# Side chains at the interface of a minibinder and an isomerase

The target was 5-carboxymethyl-2-hydroxymuconate isomerase from Roseobacteraceae.

Target sequence: MPHLTLEHSAPLAESHDLQALCQALFDSLAALPEVPNPSSLKIRTIPCPVWVIGSEPSSFVHGTLLALPGRTDAQKAAMTAAVISTLSEFLPDVGSLSVNFGVLDAAYDKRTL

Starting binder sequence: GAEEFERRARELYRELLRLVGNRYIREIFRGIVERKIAAVREGKISPETAERHVRFFLRLIVAFYRAAQQ

Predicted structure:
């Protein structure tokens, strides 16, 4: 059930293989004990055609990692650390990388085929 | 080149097998290695970049495994 959304400066899609990046993030998260059911992982990118950031280089990726309640702070930190480590390894030339953990409301529904 | 990368990547997979017993984790890493070999053969990434990625995942997975044993 974890969702990872990567908002990013739009030119990144032209200079990097974002499908391969999503696969790398899947591989990192799936290897964590904090993600016991990796088949529930959903990872996607959202290009931002208009942006401003306060630093150079003027490029960014911000990840929002959403998951149901129940993890400790240490478990959440392990997940964001895996994401930021993977982003850093694959995107060494991007000016700003960040990720935050958000807790989904318990009122969460899904259906899988 | 590509042939040397493939040989080293398979050695790194065998190293993972000695360090990690979990069949699911082994399968994740095998998938990583196979995808990087294919990407190099297709000219999508350099052998040097592919090896850097494989070594990154080996370090990451071993660190996760060791932390889980504590």
């Amino acid at each position: 059930m974890p969702h990872l959304t990567l908002e990013h400066s739009a030119p990144l899609a032209e200079s990097h293989d974002l499908q391969a990046l999503c696969q790398a993030l899947f591989d990192s998260l799936a290897a964590l004990p904090e993600v016991p059911n990796p088949s529930s992982l959903k990872i996607r990118t959202i290009p931002c055609p208009v942006w401003v950031i306060g630093s150079e280089p003027s490029s960014f990726v911000h990840g929002t990692l959403l998951a149901l309640p129940g993890r400790t702070d240490a478990q959440k930190a392990a997940m964001t650390a895996a994401v930021i480590s993977t982003l850093s390894e694959f995107l060494p030339d991007v000016g700003s990388l960040s990720v935050n953990f958000g807790v989904l409301d318990a009122a969460y529904d899904k259906r899988t085929l | 080149g590509a042939e040397e990368f493939e040989r080293r990547a398979r050695e790194l997979y065998r190293e993972l097998l000695r360090l990690v017993g979990n069949r699911y984790i082994r399968e994740i890493f095998r998938g990583i290695v196979e995808r990087k070999i294919a990407a190099v053969r297709e000219g999508k990434i350099s052998p040097e970049t592919a090896e850097r990625h494989v070594r990154f995942f080996l370090r990451l997975i071993v660190a996760f495994y060791r932390a889980a044993q504590q």

Every structure and binding effect described here was predicted by computation, not measured.

## Binder helix 3 and the target's proline loop

The first variant, H to R at position 53 with F to V at position 57, was expected to lower affinity sharply. In binder helix 3, H53 had rested on target F90, while F57 had spanned target A24, D27, S28 and F90. Valine probably could not fill that space, but no reliable pose emerged and either mutation could have contributed. The starting design remained the template, the best design so far and the basis for the next variant.

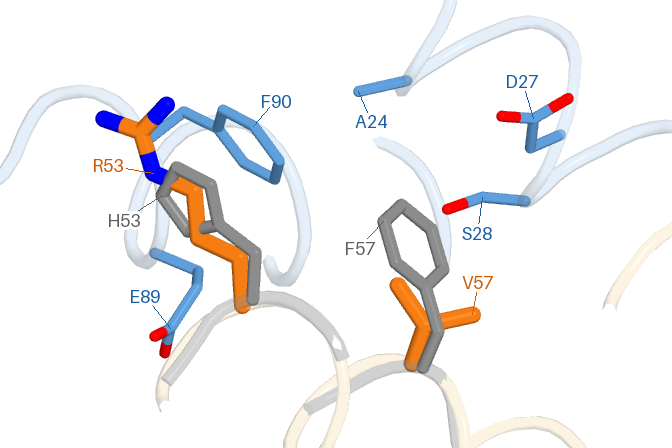
F to V at position 57 and H to R at position 53 are overlaid on the template's pose, with old side chains gray, new ones orange, and target A24, D27, S28, E89 and F90 blue. Each close-up shows one of several predicted models, with close polar atoms joined by dashes; the text counts only contacts that most of the models share.

Combining R to K at position 35, F to S at position 56 and F to M at position 57 gave a far weaker predicted binder. Binder R35 had formed a salt bridge with target D27, and F56 had lain across target S85, T86 and E89. The variant could not be placed with confidence, perhaps because removing neighbouring rings sacrificed too much packing surface.

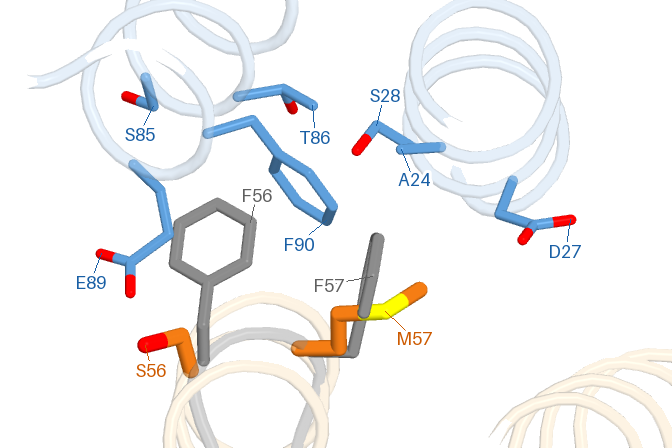
F to M at position 57 and F to S at position 56 are overlaid on the template's pose near target D27, S28, T86 and F90.

With Y to R at position 24, predicted affinity rose. The tyrosine, in binder helix 2, had simply leaned on target P38. Arginine kept that contact and added a hydrogen bond to the backbone of target P36. Loops often leave backbone carbonyls exposed, which plausibly suited a long, flexible donor. This variant became the template.

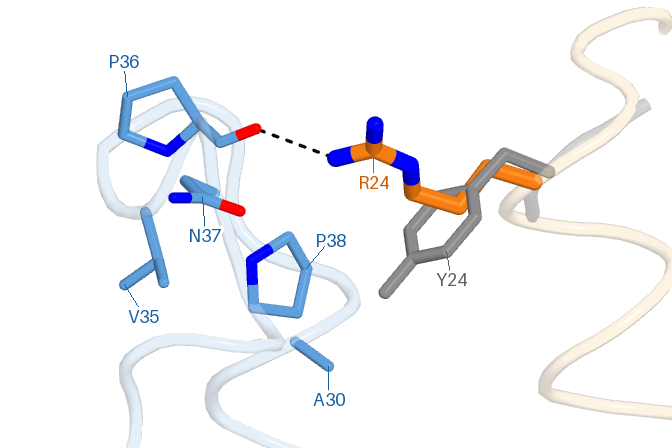
Y to R at position 24 is shown beside target V35, P36, N37 and P38.

Next came R to I at position 24 with F to H at position 56, and the prediction was greatly reduced binding. Isoleucine, whose side chain cannot donate a hydrogen bond, let go of the target loop, and binder F64 lost target A31. Histidine kept the old ring's contacts and hydrogen-bonded to target T86. That suggested the loop as a cause, although neither mutation was isolated.

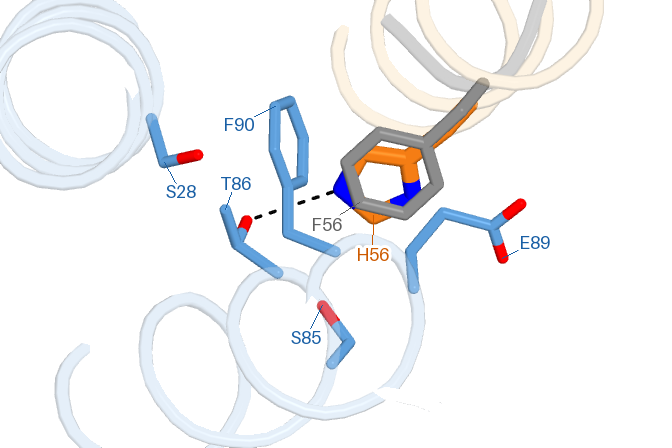
F to H at position 56 is shown against target S85, T86, E89 and F90.

## The patch around target A31

The variant with I to L at position 28, H to N at position 53 and F to M at position 64 looked, in the prediction, like a long step backward. Binder L28 held target A30 and A31 but lost D27, M64 held target L32 but lost A31, and N53 still met target F90. Binder R24 switched its backbone hydrogen bond from target P36 to A30. Thinner packing may have been the cost, even though binder F56 gained target F90.

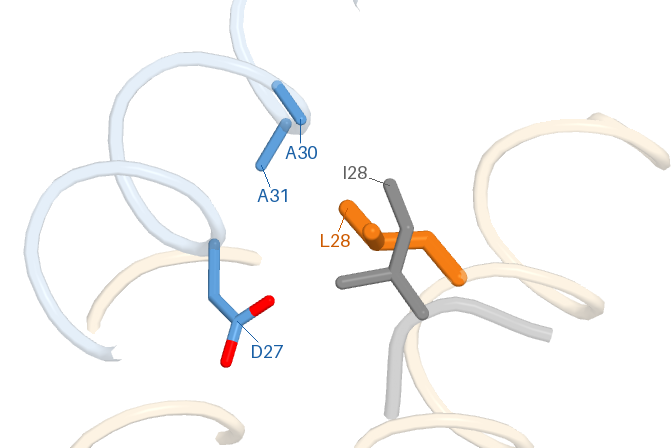
I to L at position 28 is shown with target D27, A30 and A31.

Together, I to F at position 28, R to S at position 35 and F to W at position 64 severely destabilized the modelled complex. With no dependable pose, the reasons were conjecture: larger rings may have crowded target A31, and serine offered neither the reach nor the charge to pair with target D27.

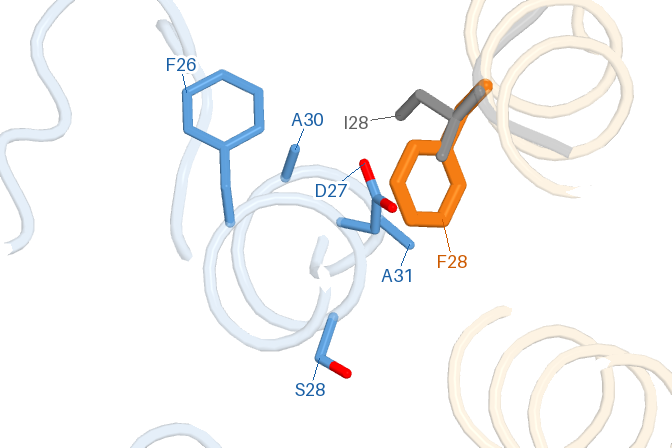
I to F at position 28 is overlaid on the template's pose near target D27, A30 and A31.

Mutating I to F at position 25, R to K at position 52 and F to L at position 57 was expected to lower affinity drastically. Binder I25 had only grazed target A31, whereas R52 had held target E89 by both a salt bridge and a backbone hydrogen bond. Lysine kept the charge without arginine's forked tip, and leucine lacked the flat ring. Either might have mattered, but the binding geometry was unresolved.

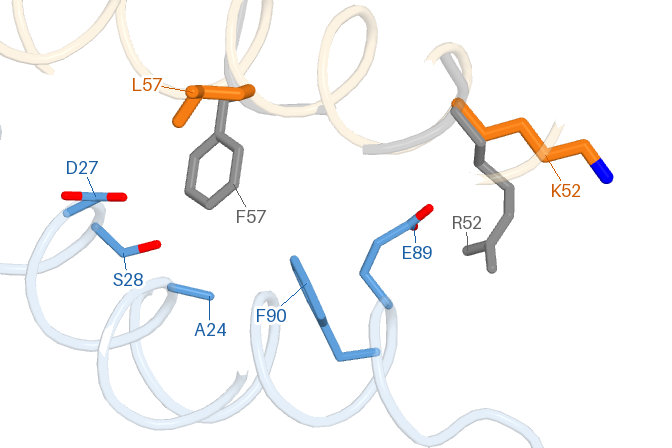
F to L at position 57 and R to K at position 52 are overlaid on the template's pose near target A24, S28, E89 and F90.

Pairing G to R at position 31 with F to I at position 64 made a stronger predicted binder. Isoleucine covered target A31 and L32 as the ring had, and binder R24 gained a hydrogen bond to the backbone of target A30. Binder position 31 made no lasting target contact before or after, though replacing glycine may have steadied helix 2. The credit could not be divided, and both mutations entered the template.

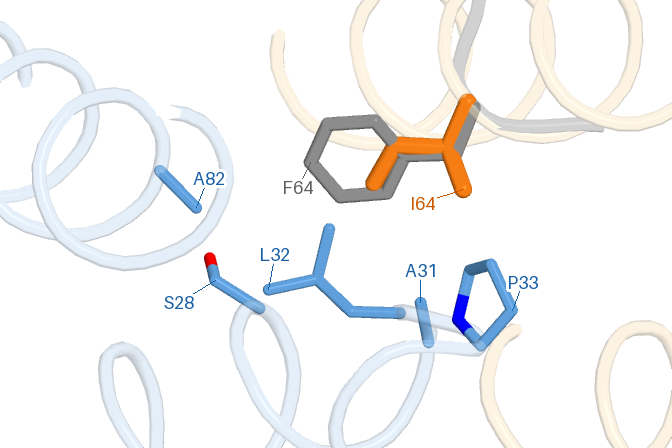
F to I at position 64 is shown beside target A31, L32 and P33.

## Along target T86 and F90

For Y in place of F, that is, F to Y at position 56, predicted affinity stayed about level. Tyrosine hydrogen-bonded to target S85 and T86 while still lying against T86 and E89. A hydroxyl gives up bonds to water when it enters an interface, so the new bonds may only have repaid that cost. The template kept F56.

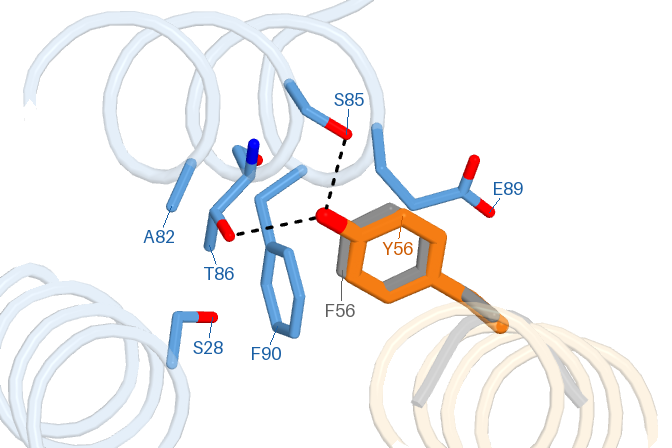
F to Y at position 56 is shown against target S85, T86 and E89.

For I to V at position 32 with H to R at position 53, the predicted call was reduced binding. Valine still touched target D27, and arginine still touched target F90. The losses lay elsewhere: binder I25 came off target A31 and binder F57 off target S28, suggesting a subtly poorer fit.

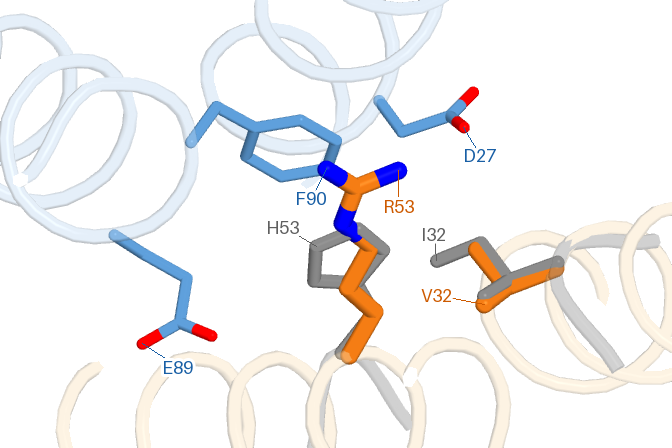
H to R at position 53 and I to V at position 32 are shown with target D27, E89 and F90.

Taken alone, H to R at position 53 looked like a predicted step backward. Contact with target F90 survived, but binder I25 lost target A31, binder F57 lost target D27, and binder R52 lost its bond to the backbone of target E89. This mutation was therefore unfavourable by itself, perhaps because a long, charged neighbour disturbed R52 and the seating of helix 3.

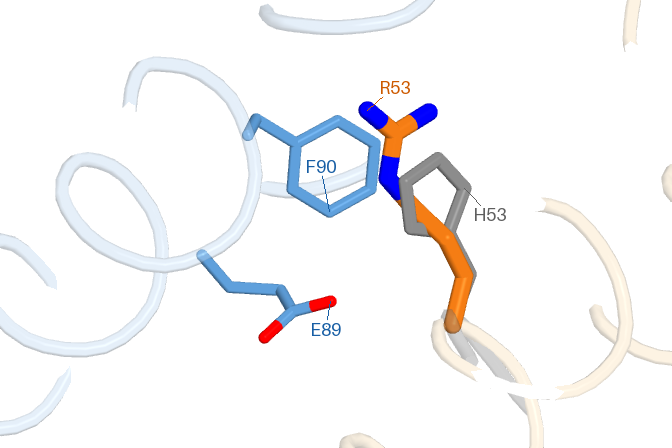
H to R at position 53 is shown beside target E89 and F90.

## Around target D27 and S28

The computed outcome of I to Y at position 28, R to H at position 35 and F to K at position 56 was a badly destabilized complex, with no trustworthy pose. Tyrosine may have been too bulky beside target A30 and A31. Histidine, short and mostly neutral, was an unlikely salt-bridge partner for target D27, and lysine offered no ring to lay over target T86.

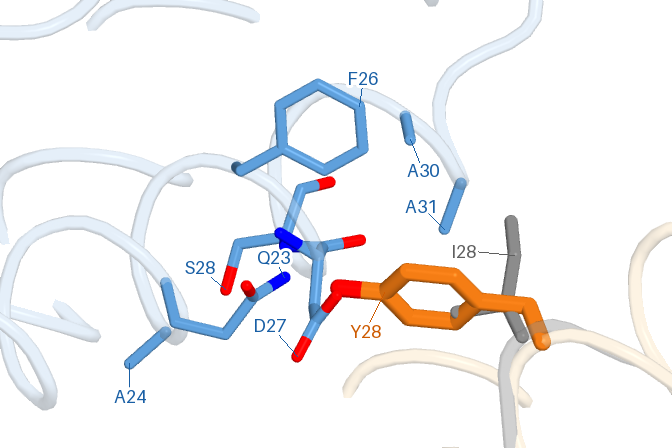
I to Y at position 28 is overlaid on the template's pose near target D27, A30 and A31.

Introducing I to N at position 28, F to V at position 57 and A to G at position 68 was expected to lower affinity steeply. Asparagine hydrogen-bonded to the backbone of target A31 but left D27 and A30, valine retained only target D27, and glycine lost a faint touch on target P33. The binder shifted, its R24 abandoning target A30, P36 and P38 for P33. The original side chains had apparently helped keep the helices in register.

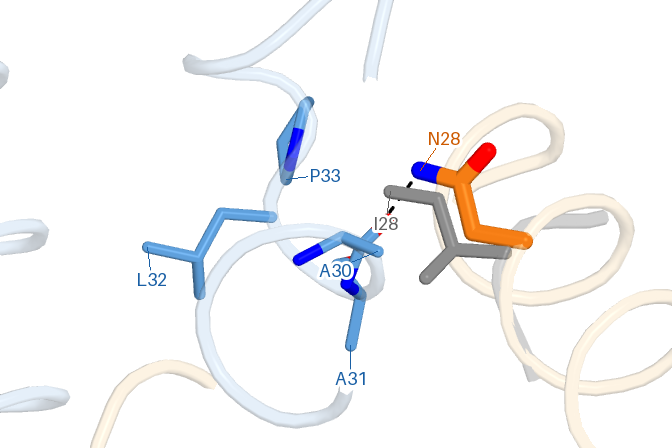
I to N at position 28 is shown near target A30, A31, L32 and P33, with the old binder laid onto the new pose.

With R to E at position 23, F to H at position 57 and I to F at position 61, the design was a stronger predicted binder. Histidine stayed against target A24 and F90 while hydrogen-bonding to target S28 and the A24 backbone. Binder I61 had scarcely reached target A31, but F61 covered both A31 and D27, the residue that position 57 had released. Binder R59 gained a salt bridge with target E89, while position 23 remained without a steady contact. The new rings may have complemented each other, though neither was tested alone. All three mutations joined the template.

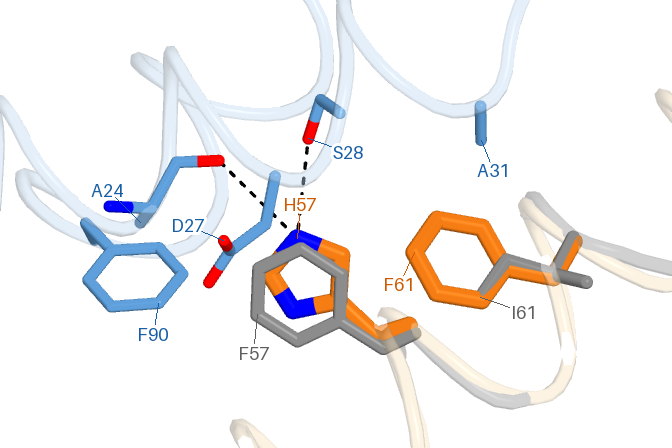
F to H at position 57 and I to F at position 61 are shown with target A24, D27, S28, A31 and F90.

## The flanks of the interface and beyond

For R to I at position 24 with F to T at position 56, predicted affinity fell a long way. In the template, R24 had bonded to the backbone of target V35 and P36, and F56 had covered target S85, T86, E89 and F90. Isoleucine could not supply those bonds and threonine was much smaller, so both flanks probably suffered, although no firm pose confirmed it.

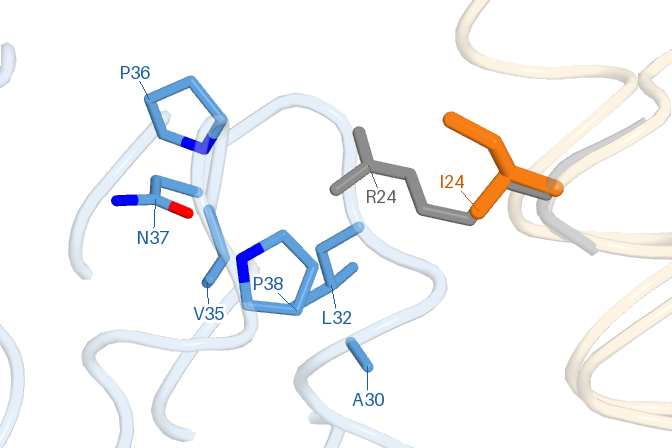
R to I at position 24 is overlaid on the template's pose near target V35, P36 and P38.

Then came A to P at position 2, predicted to do essentially nothing to binding. Neither residue engaged the target from this spot at the start of binder helix 1, and a helix usually tolerates proline in its first turn. The template kept alanine.

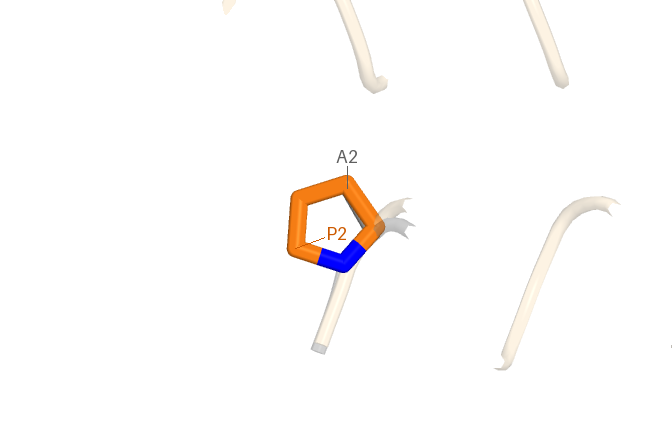
A to P at position 2 is shown, with no target residue near enough to draw.

The mutant with K to W at position 36, R to N at position 52 and F to R at position 56 looked like a major predicted setback. Binder K36 had only brushed target F90, so the likelier costs were losing the charge that paired with target E89 and the ring that lay beside it. The pose was too uncertain to check this.

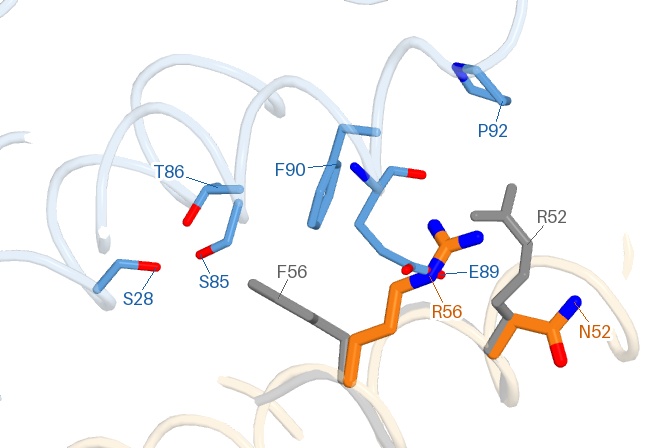
F to R at position 56 and R to N at position 52 are overlaid on the template's pose near target T86, E89 and F90.

Combining K to R at position 36, R to P at position 52 and F to L at position 56 strongly destabilized the modelled complex, and no convincing arrangement emerged. Proline removed a salt-bridge partner of target E89 and, lacking a backbone amide hydrogen, may have distorted binder helix 3. Leucine stayed hydrophobic but offered less surface than the ring.

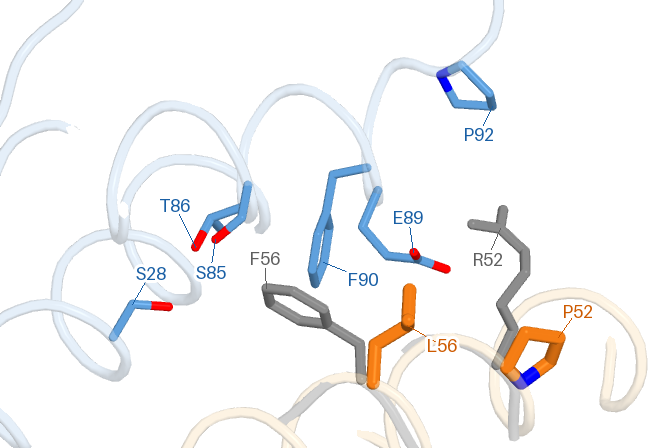
F to L at position 56 and R to P at position 52 are overlaid on the template's pose near target S85, T86, E89 and F90.

Mutating R to I at position 24, R to K at position 52 and L to D at position 60 was expected to lower affinity greatly. The arginines that had bonded to the target's backbone were gone. Where leucine had rested on target S28, aspartate may also have pushed a negative charge into a packed surface. With no credible pose, these remained inferences.

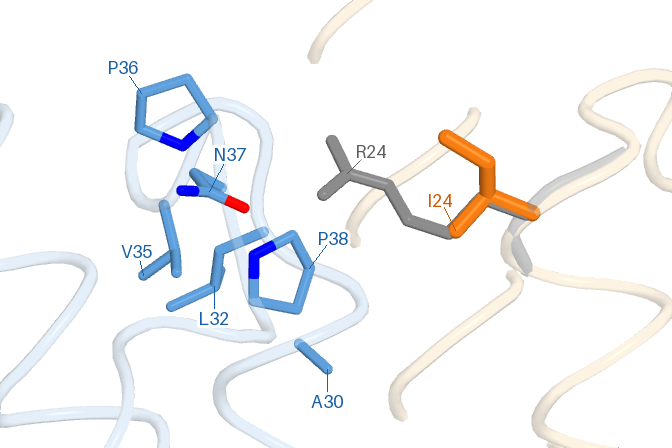
R to I at position 24 is overlaid on the template's pose beside target V35, P36, N37 and P38.

## The interface as a whole

The best design overall carried Y to R at position 24, G to R at position 31, F to I at position 64, R to E at position 23, F to H at position 57 and I to F at position 61. It was predicted to bind far better than the start, with a confidently modelled interface.

Final binder sequence: GAEEFERRARELYRELLRLVGNERIREIFRRIVERKIAAVREGKISPETAERHVRFHLRLFVAIYRAAQQ

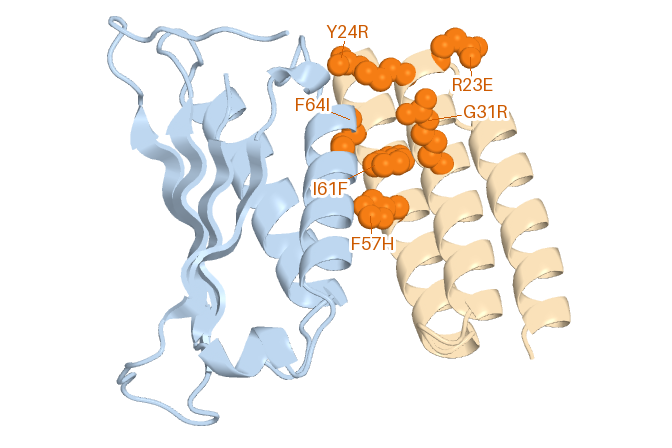
The whole final complex is shown with the target pale blue, the binder pale orange, and side chains that differ from the start as orange spheres.

On binder helix 2, the predictions favored a long hydrogen-bond donor at position 24, reaching the backbone of target V35 and P36. Arginine there was the only gain traced to a single mutation. The best design also kept isoleucines at 25, 28 and 32 over target D27, A30 and A31, with binder R35 pairing with target D27.

On binder helix 3, they favored arginines at 52 and 59 for target E89, histidine at 53 against target F90, and phenylalanine or tyrosine at 56 over target T86. In the centre, the preferred combination was a hydrogen-bonding ring, binder H57, facing target A24 and S28, with the binder's hydrophobic L60, F61 and I64 covering target D27, S28, A31 and L32.

The predictions argued directly against arginine at binder position 53, and extra hydrogen bonds at 56 brought no clear gain. They also disfavored variants that replaced binder I28, removed the ring at 56 or 57, or gave up arginine at 24, 35 or 52. Those mutations always came with others, so the warnings applied most firmly to the combinations.